The target is a DUF2845 domain-containing protein from Eubacteriales, and the stretch modelled here may be only one domain of it. Its first part is rich in greasy residues, and its later part is more polar and carries charges of both signs.

Target sequence: MTYWGWLLVGIALLLTALSGTQTSLCQRMRSIPVYRGLTYWEVQQIAKAAPTSITPCGEDTIRRWVSGRYQIALRFNRYDVCLGVEEEIDG

The binder is a minibinder of 93 residues, built from three helices joined by loops. The first helix is crowded with arginine, and the second is long and mixes acidic with greasy side chains.

Starting sequence of the binder: HIKRRIIRRVIRRVRRRYRRIQRRLKQLEQQPGLSERQKRLILLLILEDLYEIIITILKGITAILIVEFFEENGASEGARKLAEDFALAVVDN

Backbone model:
């Protein structure tokens, strides 16, 4: 009986190790053909993460996602509509 | 009380991911200009969310079984408390 309890703990640890997104941020962001016109909310749903940083730039904001060596910065206007890719670093 | 808490957390997490799947399906239907490669990538993201739902449910079932086995096997009060804390950590992770 007792070793069954420890087996369950082992299964729980395995399930925890299997948790998490299986795609990279790079794969997710590169699935977007045209950034211009997408809302911030639509972009964030594909990224599966909030921006790592948000930098105001006049009436615009620059929102950056960072994961490992990959970074992408998108410019959004005051209505949270993407104006385009400010910077993308893969590498 | 601990088992109900586990179930509530599992349901909340599953509901969140299900809503995200619905939004991605709407994106596939409504966003023009998607290439076949890009449609496949969005589909893979949907499949990943389905995978995470399955994992979350399995974690919840396992967490409940851990709590039950340590209760039924007469484990010390300290061991039962540790099992409960571990079960919650598994679901919360």
């Amino acid at each position: 009986m007792t070793y069954w309890g420890w087996l369950l703990v082992g299964i729980a640890l395995l399930l925890t190790a299997l948790s998490g997104t299986q795609t990279s941020l790079c794969q997710r962001m590169r699935s977007i053909p045209v950034y211009r016109g997408l809302t911030y909310w639509e972009v964030q749903q594909i990224a599966k993460a909030a921006p790592t940083s948000i930098t105001p730039c006049g009436e615009d904001t620059i929102r950056r996602w960072v994961s490992g060596r990959y970074q992408i910065a998108l410019r959004f206007n005051r209505y949270d509509v993407c104006l385009g890719v400010e910077e993308e670093i893969d590498g | 009380h601990i088992k109900r808490r586990i179930i509530r957390r599992v349901i909340r997490r599953v509901r969140r991911r299900y809503r995200r799947i619905q939004r991605r399906l709407k994106q596939l239907e409504q966003q023009p200009g998607l290439s076949e490669r890009q449609k496949r990538l969005i589909l893979l993201l949907i499949l990943e969310d389905l995978y995470e739902i399955i994992i979350t449910i399995l974690k919840g079932i396992t967490a409940i079984l851990i709590v039950e086995f340590f209760e039924e096997n007469g484990a010390s009060e300290g061991a039962r408390k540790l099992a409960e804390d571990f079960a919650l950590a598994v679901v919360d992770n």

The starting design has no confidently predicted place on the target, so none of its contacts can be described with any trust. Each round makes one or two swaps in the parent, the best design so far, and a swap is kept only if the result is predicted to be better. Structures and effects alike are computed, not measured: each effect is judged from the binding interface of a predicted structure.

## Round 1: arginine 20 to threonine, isoleucine 42 to serine

Swapping arginine 20 to threonine and isoleucine 42 to serine is predicted to render the binder more potent at binding the target. The double swap becomes the parent.

Position 20 lies in helix 1 and position 42 in helix 2. The old side chains have no reliable contacts to compare, and in the new pose neither Thr20 nor Ser42 keeps a steady contact with the target. One swap removes a positive charge and the other a greasy side chain, but the contacts do not explain the gain, and nothing here divides it between the two.

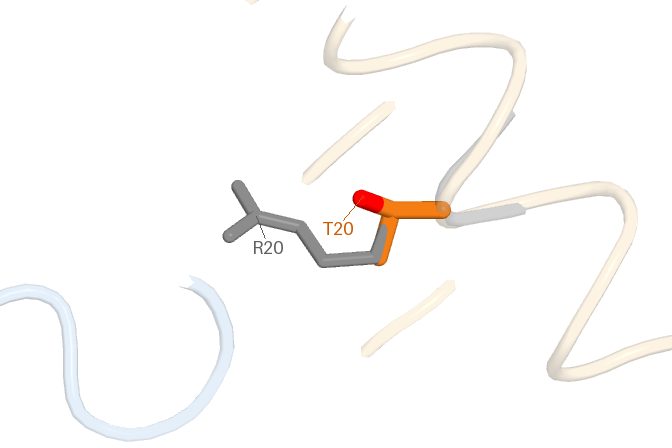
Close-up of arginine 20 to threonine, with the old side chain in gray and the new one in orange; no target residue (these would be blue) is close enough to be drawn. In every panel, a dashed line is a polar contact in that particular model; a bond that most other predictions lack is treated as absent in the text.

## Round 2: threonine 62 to isoleucine

Change: threonine 62 to isoleucine. Predicted effect on the binder's hold on the target: neither tighter nor looser. The parent stays as it was.

Thr62, in helix 2, rests against the target's Ile11 and Ala12. Isoleucine is larger and greasier, and it reaches Leu8 and Leu15 as well. The chemistry suits this greasy part of the target, yet the wider contact brings no predicted gain. Threonine already seems to be enough here.

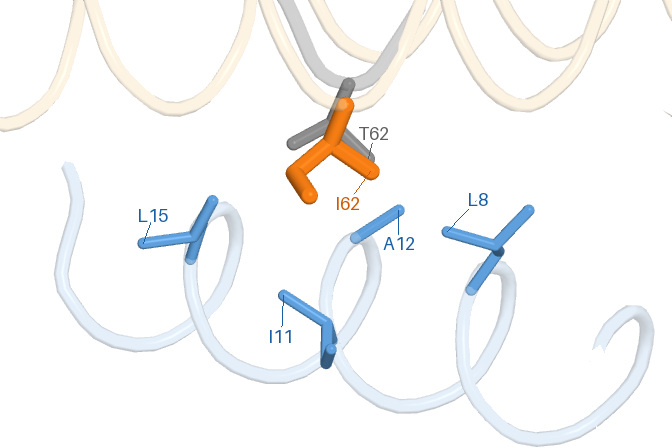
Close-up of threonine 62 to isoleucine, with target residues Leu8, Ile11, Ala12 and Leu15.

## Round 3: asparagine 93 to glutamine

When asparagine 93 is swapped to glutamine in the parent, predicted binding to the target holds steady. The swap is not carried forward.

Residue 93 is the last in the chain and sits in a loop. The backbone of Asn93 hydrogen-bonds to the target's Ser19. With glutamine that bond is gone, and the longer side chain lies against Thr16 instead. One modest polar contact replaces another, which may be why little changes.

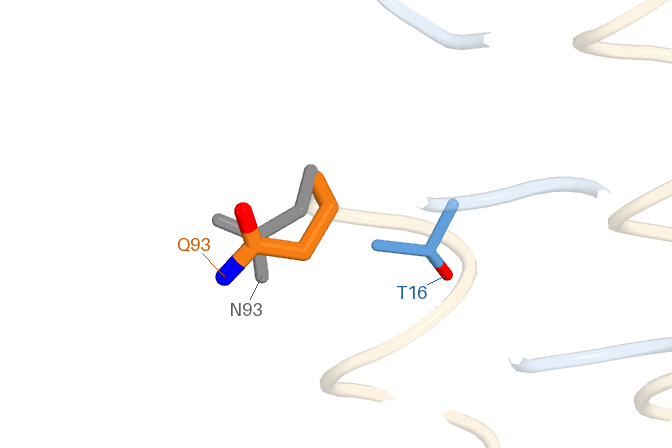
Close-up of asparagine 93 to glutamine, with target residue Thr16.

## Round 4: arginine 23 to leucine

It is through the swap of arginine 23 to leucine that the binder is modified, and its predicted affinity for the target rises by a large margin. The leucine version is the new parent.

Arg23, in helix 1, makes only slight contact with the target's Glu42 and Ile46. Leu23 settles against Leu38 and Ile46. Elsewhere, the binder's Ile55 loses its contact with Ser19. A likely reason for the gain is that an uncharged, greasy side chain suits the greasy pair Leu38 and Ile46 better than arginine does, even with an acidic residue close by.

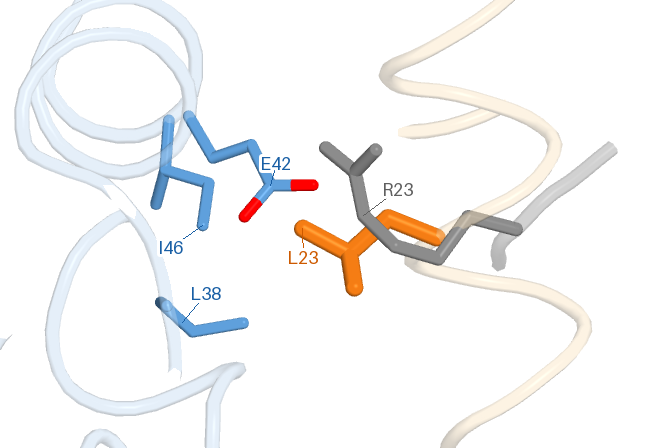
Close-up of arginine 23 to leucine, with target residues Leu38, Glu42 and Ile46.

## Round 5: glutamate 48 to phenylalanine, leucine 65 to valine

If glutamate 48 were swapped to phenylalanine and leucine 65 to valine, binding of this binder to the target would probably be badly compromised. The parent is unchanged.

Both positions are in helix 2. The binder's Glu48 is busy: its side chain hydrogen-bonds to Thr21 and Thr23 and to the backbone of Gln22 and Thr23, and it forms a salt bridge with the target's Lys48. Phe48 only lies against Gln22 and Thr23. At position 65, leucine and valine both touch Leu8. Nearby, the binder's Leu44 loses Thr23 and Leu45 loses Arg28. Phenylalanine can replace neither the charge nor the hydrogen bonds, which probably matters, though the pair was tried together and the blame cannot be assigned.

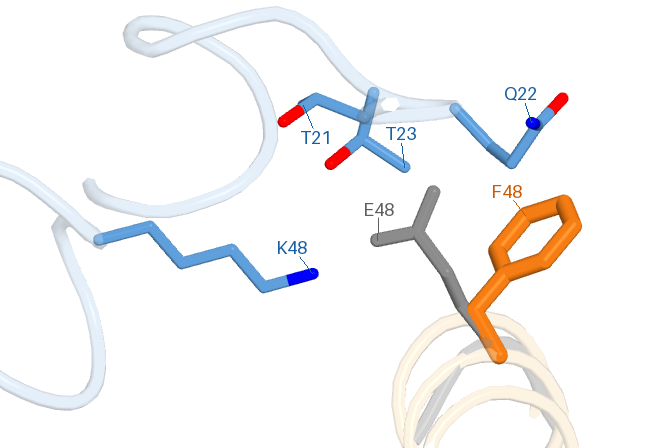
Close-up of glutamate 48 to phenylalanine, with target residues Thr21, Gln22, Thr23 and Lys48.

## Round 6: glutamate 52 to asparagine

Swapping glutamate 52 to asparagine is predicted to render the binder less potent at binding the target. The parent keeps its glutamate.

Glu52, in helix 2, forms a salt bridge with the target's Lys48. Asn52 has no charge to offer the lysine, and its side chain hydrogen-bonds to the backbone of Gly20 instead. Ile55 gains contacts with Leu15 and Ser19, while Leu44 loses Thr23. The new hydrogen bond apparently does not make up for the lost charge pairing.

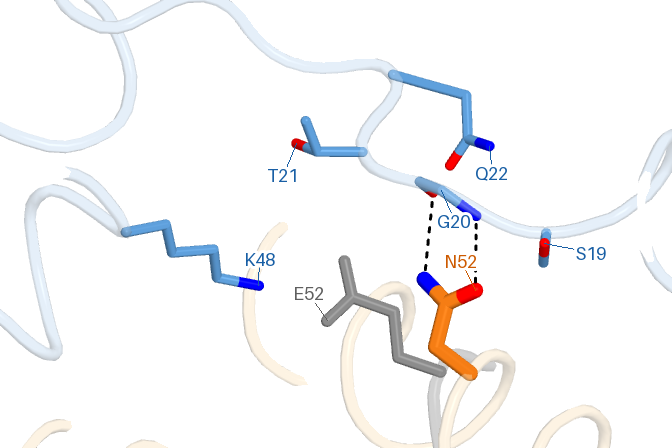
Close-up of glutamate 52 to asparagine, with target residues Ser19, Gly20, Thr21, Gln22 and Lys48.

## Round 7: threonine 20 to arginine

Change: threonine 20 to arginine. Predicted effect on the binder's hold on the target: looser. The parent keeps Thr20.

This restores the residue of the starting design, now beside Leu23. Thr20 just grazes the target's Gln45. Arg20 does far more, hydrogen-bonding to Gln45 and lying against both Gln45 and Lys48, but it also brings its positive charge close to that lysine. Repulsion between like charges may outweigh the added contacts. The result also hints that losing Arg20 helped in round 1, although the surroundings have changed since then.

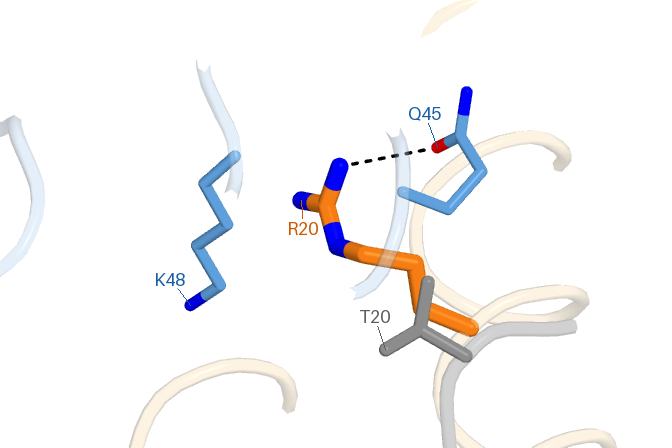
Close-up of threonine 20 to arginine, with target residues Gln45 and Lys48.

## Round 8: leucine 41 to serine

When leucine 41 is swapped to serine in the parent, predicted binding to the target declines sharply. The swap is dropped.

Leu41, in helix 2, covers parts of the target's Gln27 and Ser31. Serine is too short to do the same and only brushes Gln27. Other contacts shift too: Gln30 of the binder gains a hydrogen bond to Arg36, while Gln31 loses Pro33 and Leu44 loses Thr23. The likeliest reading is that the interface needs leucine's bulk here, even though the neighbouring target residues are polar.

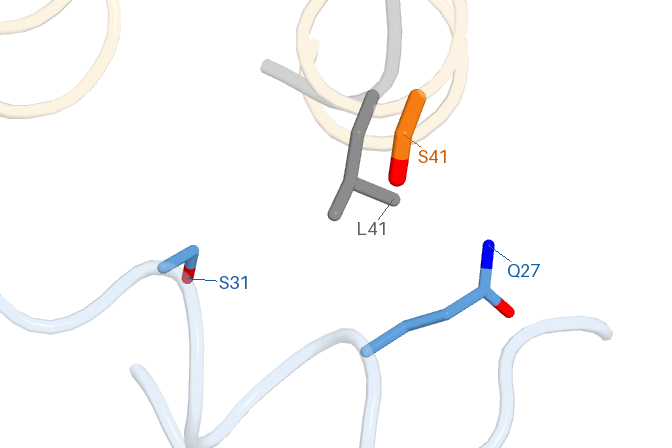
Close-up of leucine 41 to serine, with target residues Gln27 and Ser31.

## Round 9: leucine 44 to glutamine, aspartate 49 to tryptophan

It is through the swaps of leucine 44 to glutamine and aspartate 49 to tryptophan that the binder is modified, and its predicted affinity for the target falls steeply. Neither is carried forward.

Both sites are in helix 2. Leu44 rests on the target's Thr23, which Gln44 scarcely meets. Asp49 forms a salt bridge with Lys48, whereas Trp49 lies against that lysine without a charge to pair with it. Glu48 also loses its packing against Thr21. Losing a greasy contact and losing an acidic partner could each hurt, and this round cannot separate them.

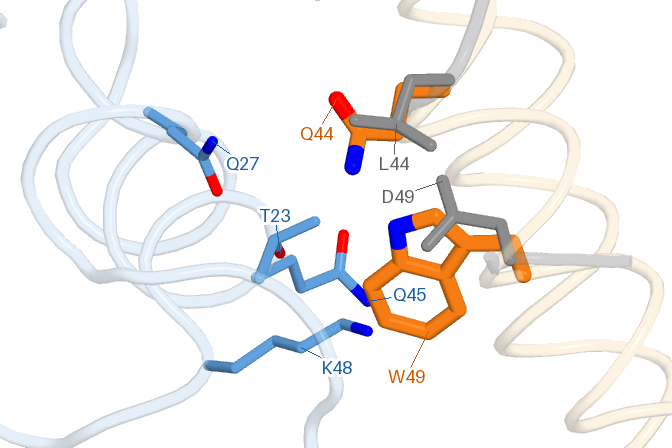
Close-up of leucine 44 to glutamine and aspartate 49 to tryptophan, with target residues Thr23, Gln27, Gln45 and Lys48.

## Round 10: glutamate 48 to glutamine

If glutamate 48 were swapped to glutamine, binding of this binder to the target would probably be severely compromised. The parent still carries Glu48.

Glutamine is almost the same size as glutamate but has no charge. The salt bridge with the target's Lys48 disappears, and so do the hydrogen bonds around Thr21, Gln22 and Thr23, leaving only packing against Gln22. This swap stands alone, so it shows that changing Glu48 is enough for a large predicted loss. That fits round 5, where phenylalanine also failed, and it suggests that the negative charge is what matters.

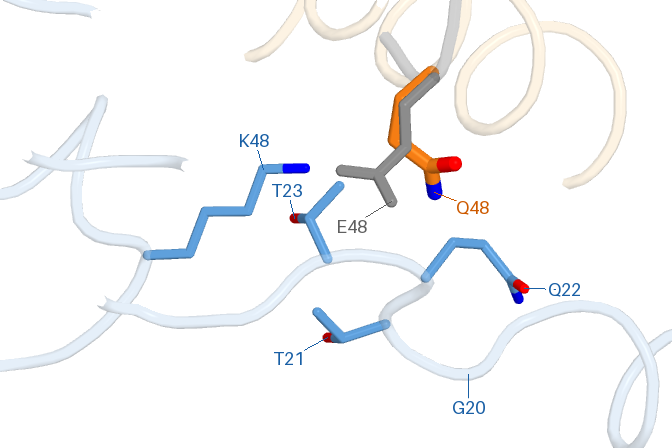
Close-up of glutamate 48 to glutamine, with target residues Gly20, Thr21, Gln22, Thr23 and Lys48.

## Round 11: glutamine 27 to phenylalanine

Swapping glutamine 27 to phenylalanine is predicted to render the binder more potent at binding the target. Phe27 joins the parent.

Gln27 of the binder, in helix 1, lies against the target's Ile32 and Pro33. Phe27 keeps both and adds Leu38 and Ile46. All four are greasy, so a large aromatic side chain probably suits the patch better than a polar one.

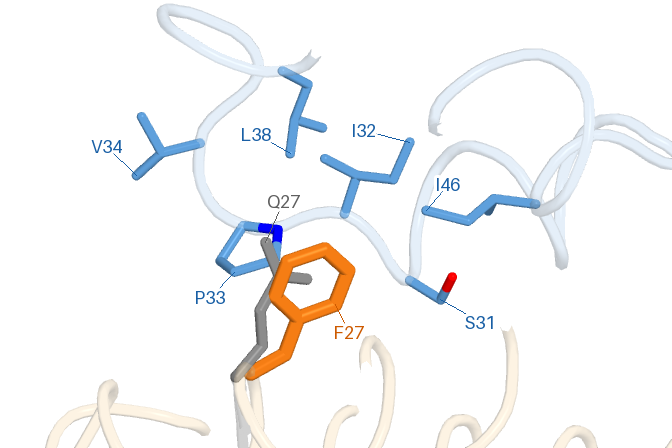
Close-up of glutamine 27 to phenylalanine, with target residues Ser31, Ile32, Pro33, Val34, Leu38 and Ile46.

## Round 12: leucine 23 to isoleucine

Change: leucine 23 to isoleucine. Predicted effect on the binder's hold on the target: neither tighter nor looser. The parent keeps leucine.

In the current parent, Leu23 touches Glu42 and Ile46. Ile23 keeps only Glu42, and Phe27 loses Leu38. The contacts shrink without a matching predicted loss, and they do not say why. Both residues are greasy and equal in size, so the position may tolerate either shape.

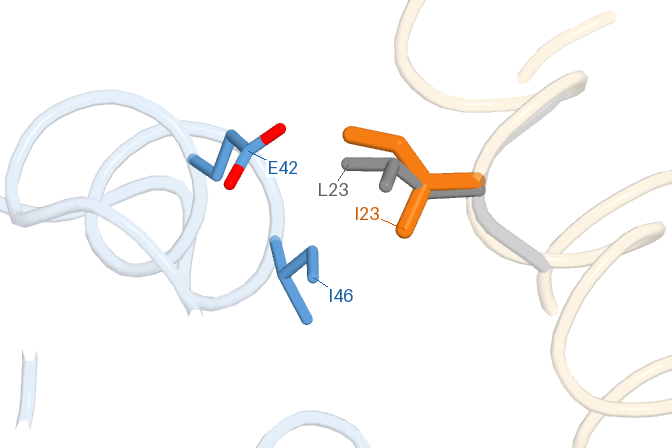
Close-up of leucine 23 to isoleucine, with target residues Glu42 and Ile46.

## Round 13: glutamate 52 to proline

When glutamate 52 is swapped to proline in the parent, predicted binding to the target declines severely. The parent stands.

The salt bridge to the target's Lys48 cannot form, and the variant no longer has a confidently predicted pose at all. Proline tends to break helices, and position 52 lies well inside helix 2, so the damage probably goes beyond the lost charge. Asparagine, in round 6, cost less.

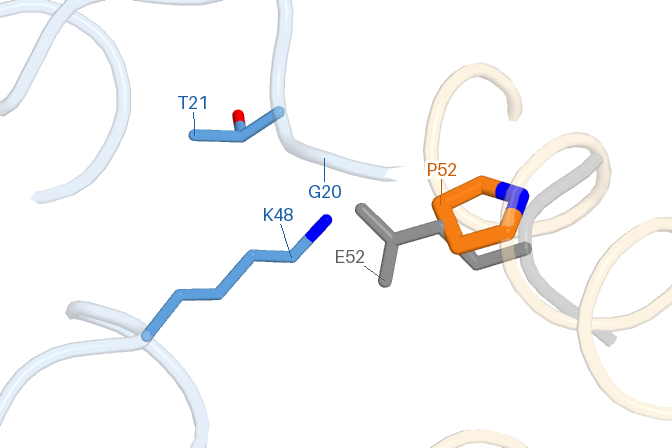
Close-up of glutamate 52 to proline, laid onto the earlier design's pose, with target residues Gly20, Thr21 and Lys48.

## Round 14: phenylalanine 86 to glutamate

It is through the swap of phenylalanine 86 to glutamate that the binder is modified, and its predicted affinity for the target falls. The swap is not kept.

Phe86, in helix 3, nestles against Val9, Ala12 and Leu13. Glu86 has no steady contact with the target, and the binder's Phe69 loses Met1 as well. A charged side chain is a poor match for so greasy a surface, which is the probable reason.

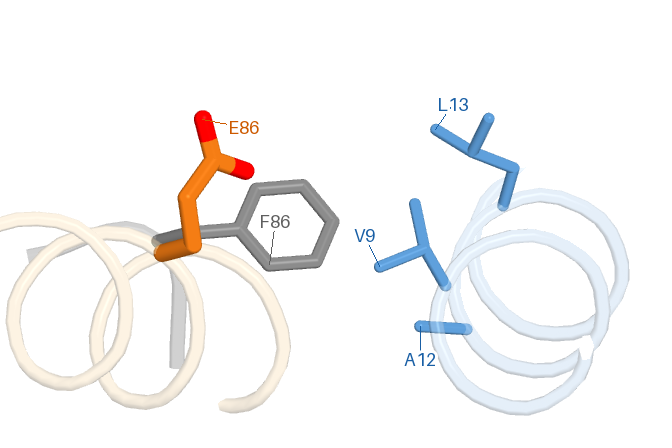
Close-up of phenylalanine 86 to glutamate, with target residues Val9, Ala12 and Leu13.

## Round 15: arginine 17 to glutamine, isoleucine 66 to phenylalanine

If arginine 17 were swapped to glutamine and isoleucine 66 to phenylalanine, binding of this binder to the target would probably be greatly compromised. Both swaps are dropped.

Arg17, in helix 1, sits near the target's Lys48 with the same charge, and Gln17 makes no steady contact. In helix 2, Ile66 touches Leu8, while Phe66 meets Val9 instead. Phe86 then loses both Val9 and Leu13. The larger ring may crowd Phe86 off this surface, but the two swaps were never tried apart, so their shares are unknown.

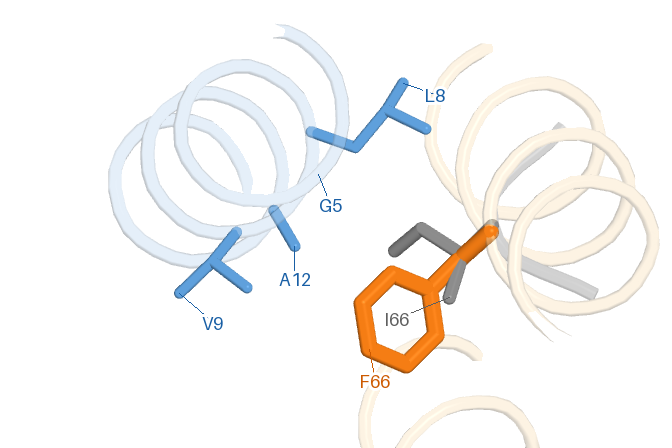
Close-up of isoleucine 66 to phenylalanine, with target residues Gly5, Leu8, Val9 and Ala12.

## Round 16: glutamine 38 to methionine, leucine 41 to serine

Swapping glutamine 38 to methionine and leucine 41 to serine is predicted to render the binder far less potent at binding the target. The parent is unchanged.

In the parent, the side chain of Gln38, in helix 2, hydrogen-bonds to the backbone of the target's Arg30, and Leu41 covers Gln27, Arg30 and Ser31. The variant has no trustworthy pose, so its new contacts cannot be read. Serine at 41 already brought a large predicted loss alone in round 8, and may account for much of this one. Methionine cannot replace the hydrogen bond through its side chain, but its own effect is untested.

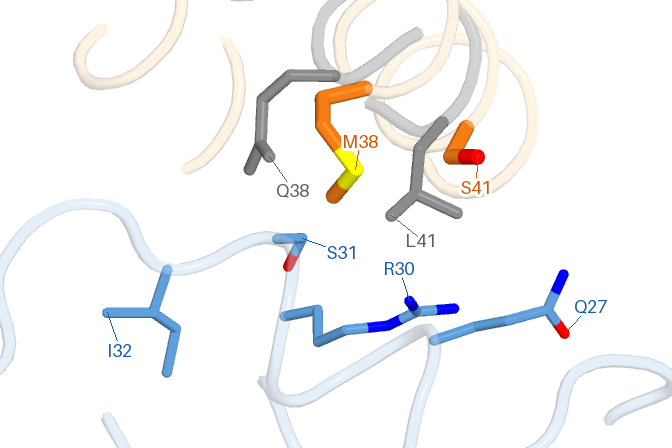
Close-up of glutamine 38 to methionine and leucine 41 to serine, laid onto the earlier design's pose, with target residues Gln27, Arg30, Ser31 and Ile32.

## Round 17: asparagine 93 to threonine

Change: asparagine 93 to threonine. Predicted effect on the binder's hold on the target: neither tighter nor looser. The parent keeps asparagine.

Both residues make the same faint contact with the target's Thr16 and Ser19. With so little resting on this chain end, a neutral result is unsurprising, and it agrees with round 3.

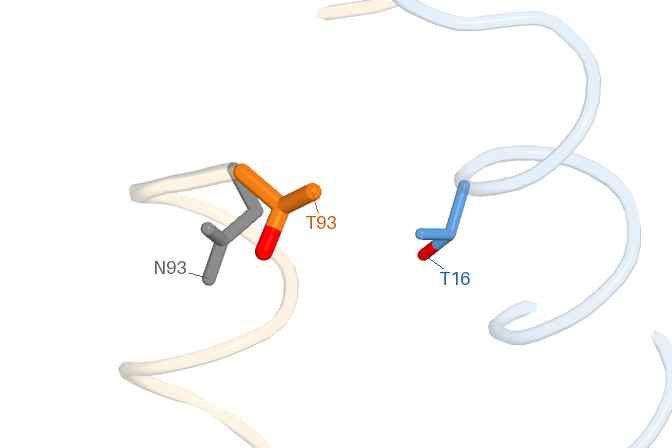
Close-up of asparagine 93 to threonine, with target residue Thr16.

## The final design

The best design is the parent that emerged from round 11. It differs from the start by four swaps: arginine 20 to threonine, arginine 23 to leucine, glutamine 27 to phenylalanine and isoleucine 42 to serine. It is predicted to bind far better than the starting design, and its modelled interface is now a confident one.

Final sequence of the binder: HIKRRIIRRVIRRVRRRYRTIQLRLKFLEQQPGLSERQKRLSLLLILEDLYEIIITILKGITAILIVEFFEENGASEGARKLAEDFALAVVDN

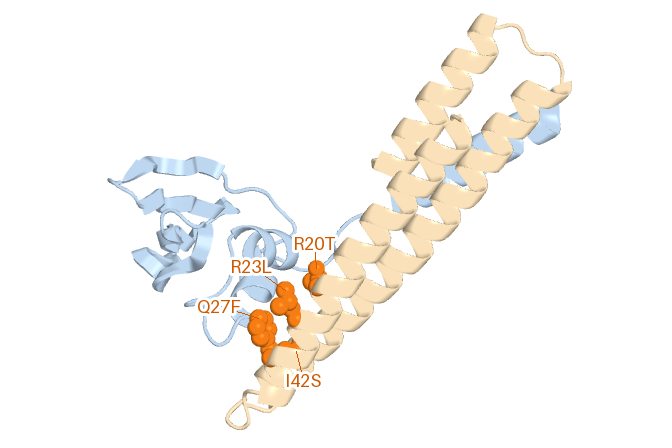
The whole final complex, with the target in pale blue, the binder in pale orange and the side chains that differ from the start as orange spheres.

## What this target asks of a binder

The predictions favor a binder that matches three regions of the target. The first is Lys48 with the nearby Thr21 to Thr23 loop, which calls for acid. Glutamate at binder position 48 is the clearest need, since even glutamine brings a large predicted loss. Glutamate at 52 also matters, and proline there is worse than asparagine. Aspartate at 49 pairs with the same lysine, but it was changed only alongside Leu44, so its own weight is unproven. Added positive charge is best avoided here, as arginine at position 20 shows. Arg17 is less clear, because it was removed only together with another swap.

The second region is the greasy patch of Ile32, Pro33, Leu38 and Ile46. It favors leucine or isoleucine at position 23 and phenylalanine at 27. Leucine at 41, beside Gln27, Arg30 and Ser31, should keep its bulk, and serine is a poor substitute.

The third is the greasy helix near the start of the target, from Met1 to Leu15. Phenylalanine at 86 suits it and glutamate does not. Position 62 accepts threonine or isoleucine equally well, so more greasy contact is not always rewarded. Enlarging Ile66 looks risky, but that swap was tested only in company.

Position 93 tolerates asparagine, glutamine or threonine, and offers little to gain. The separate effects of Ser42, Gln38, Leu44 and Leu65 remain open.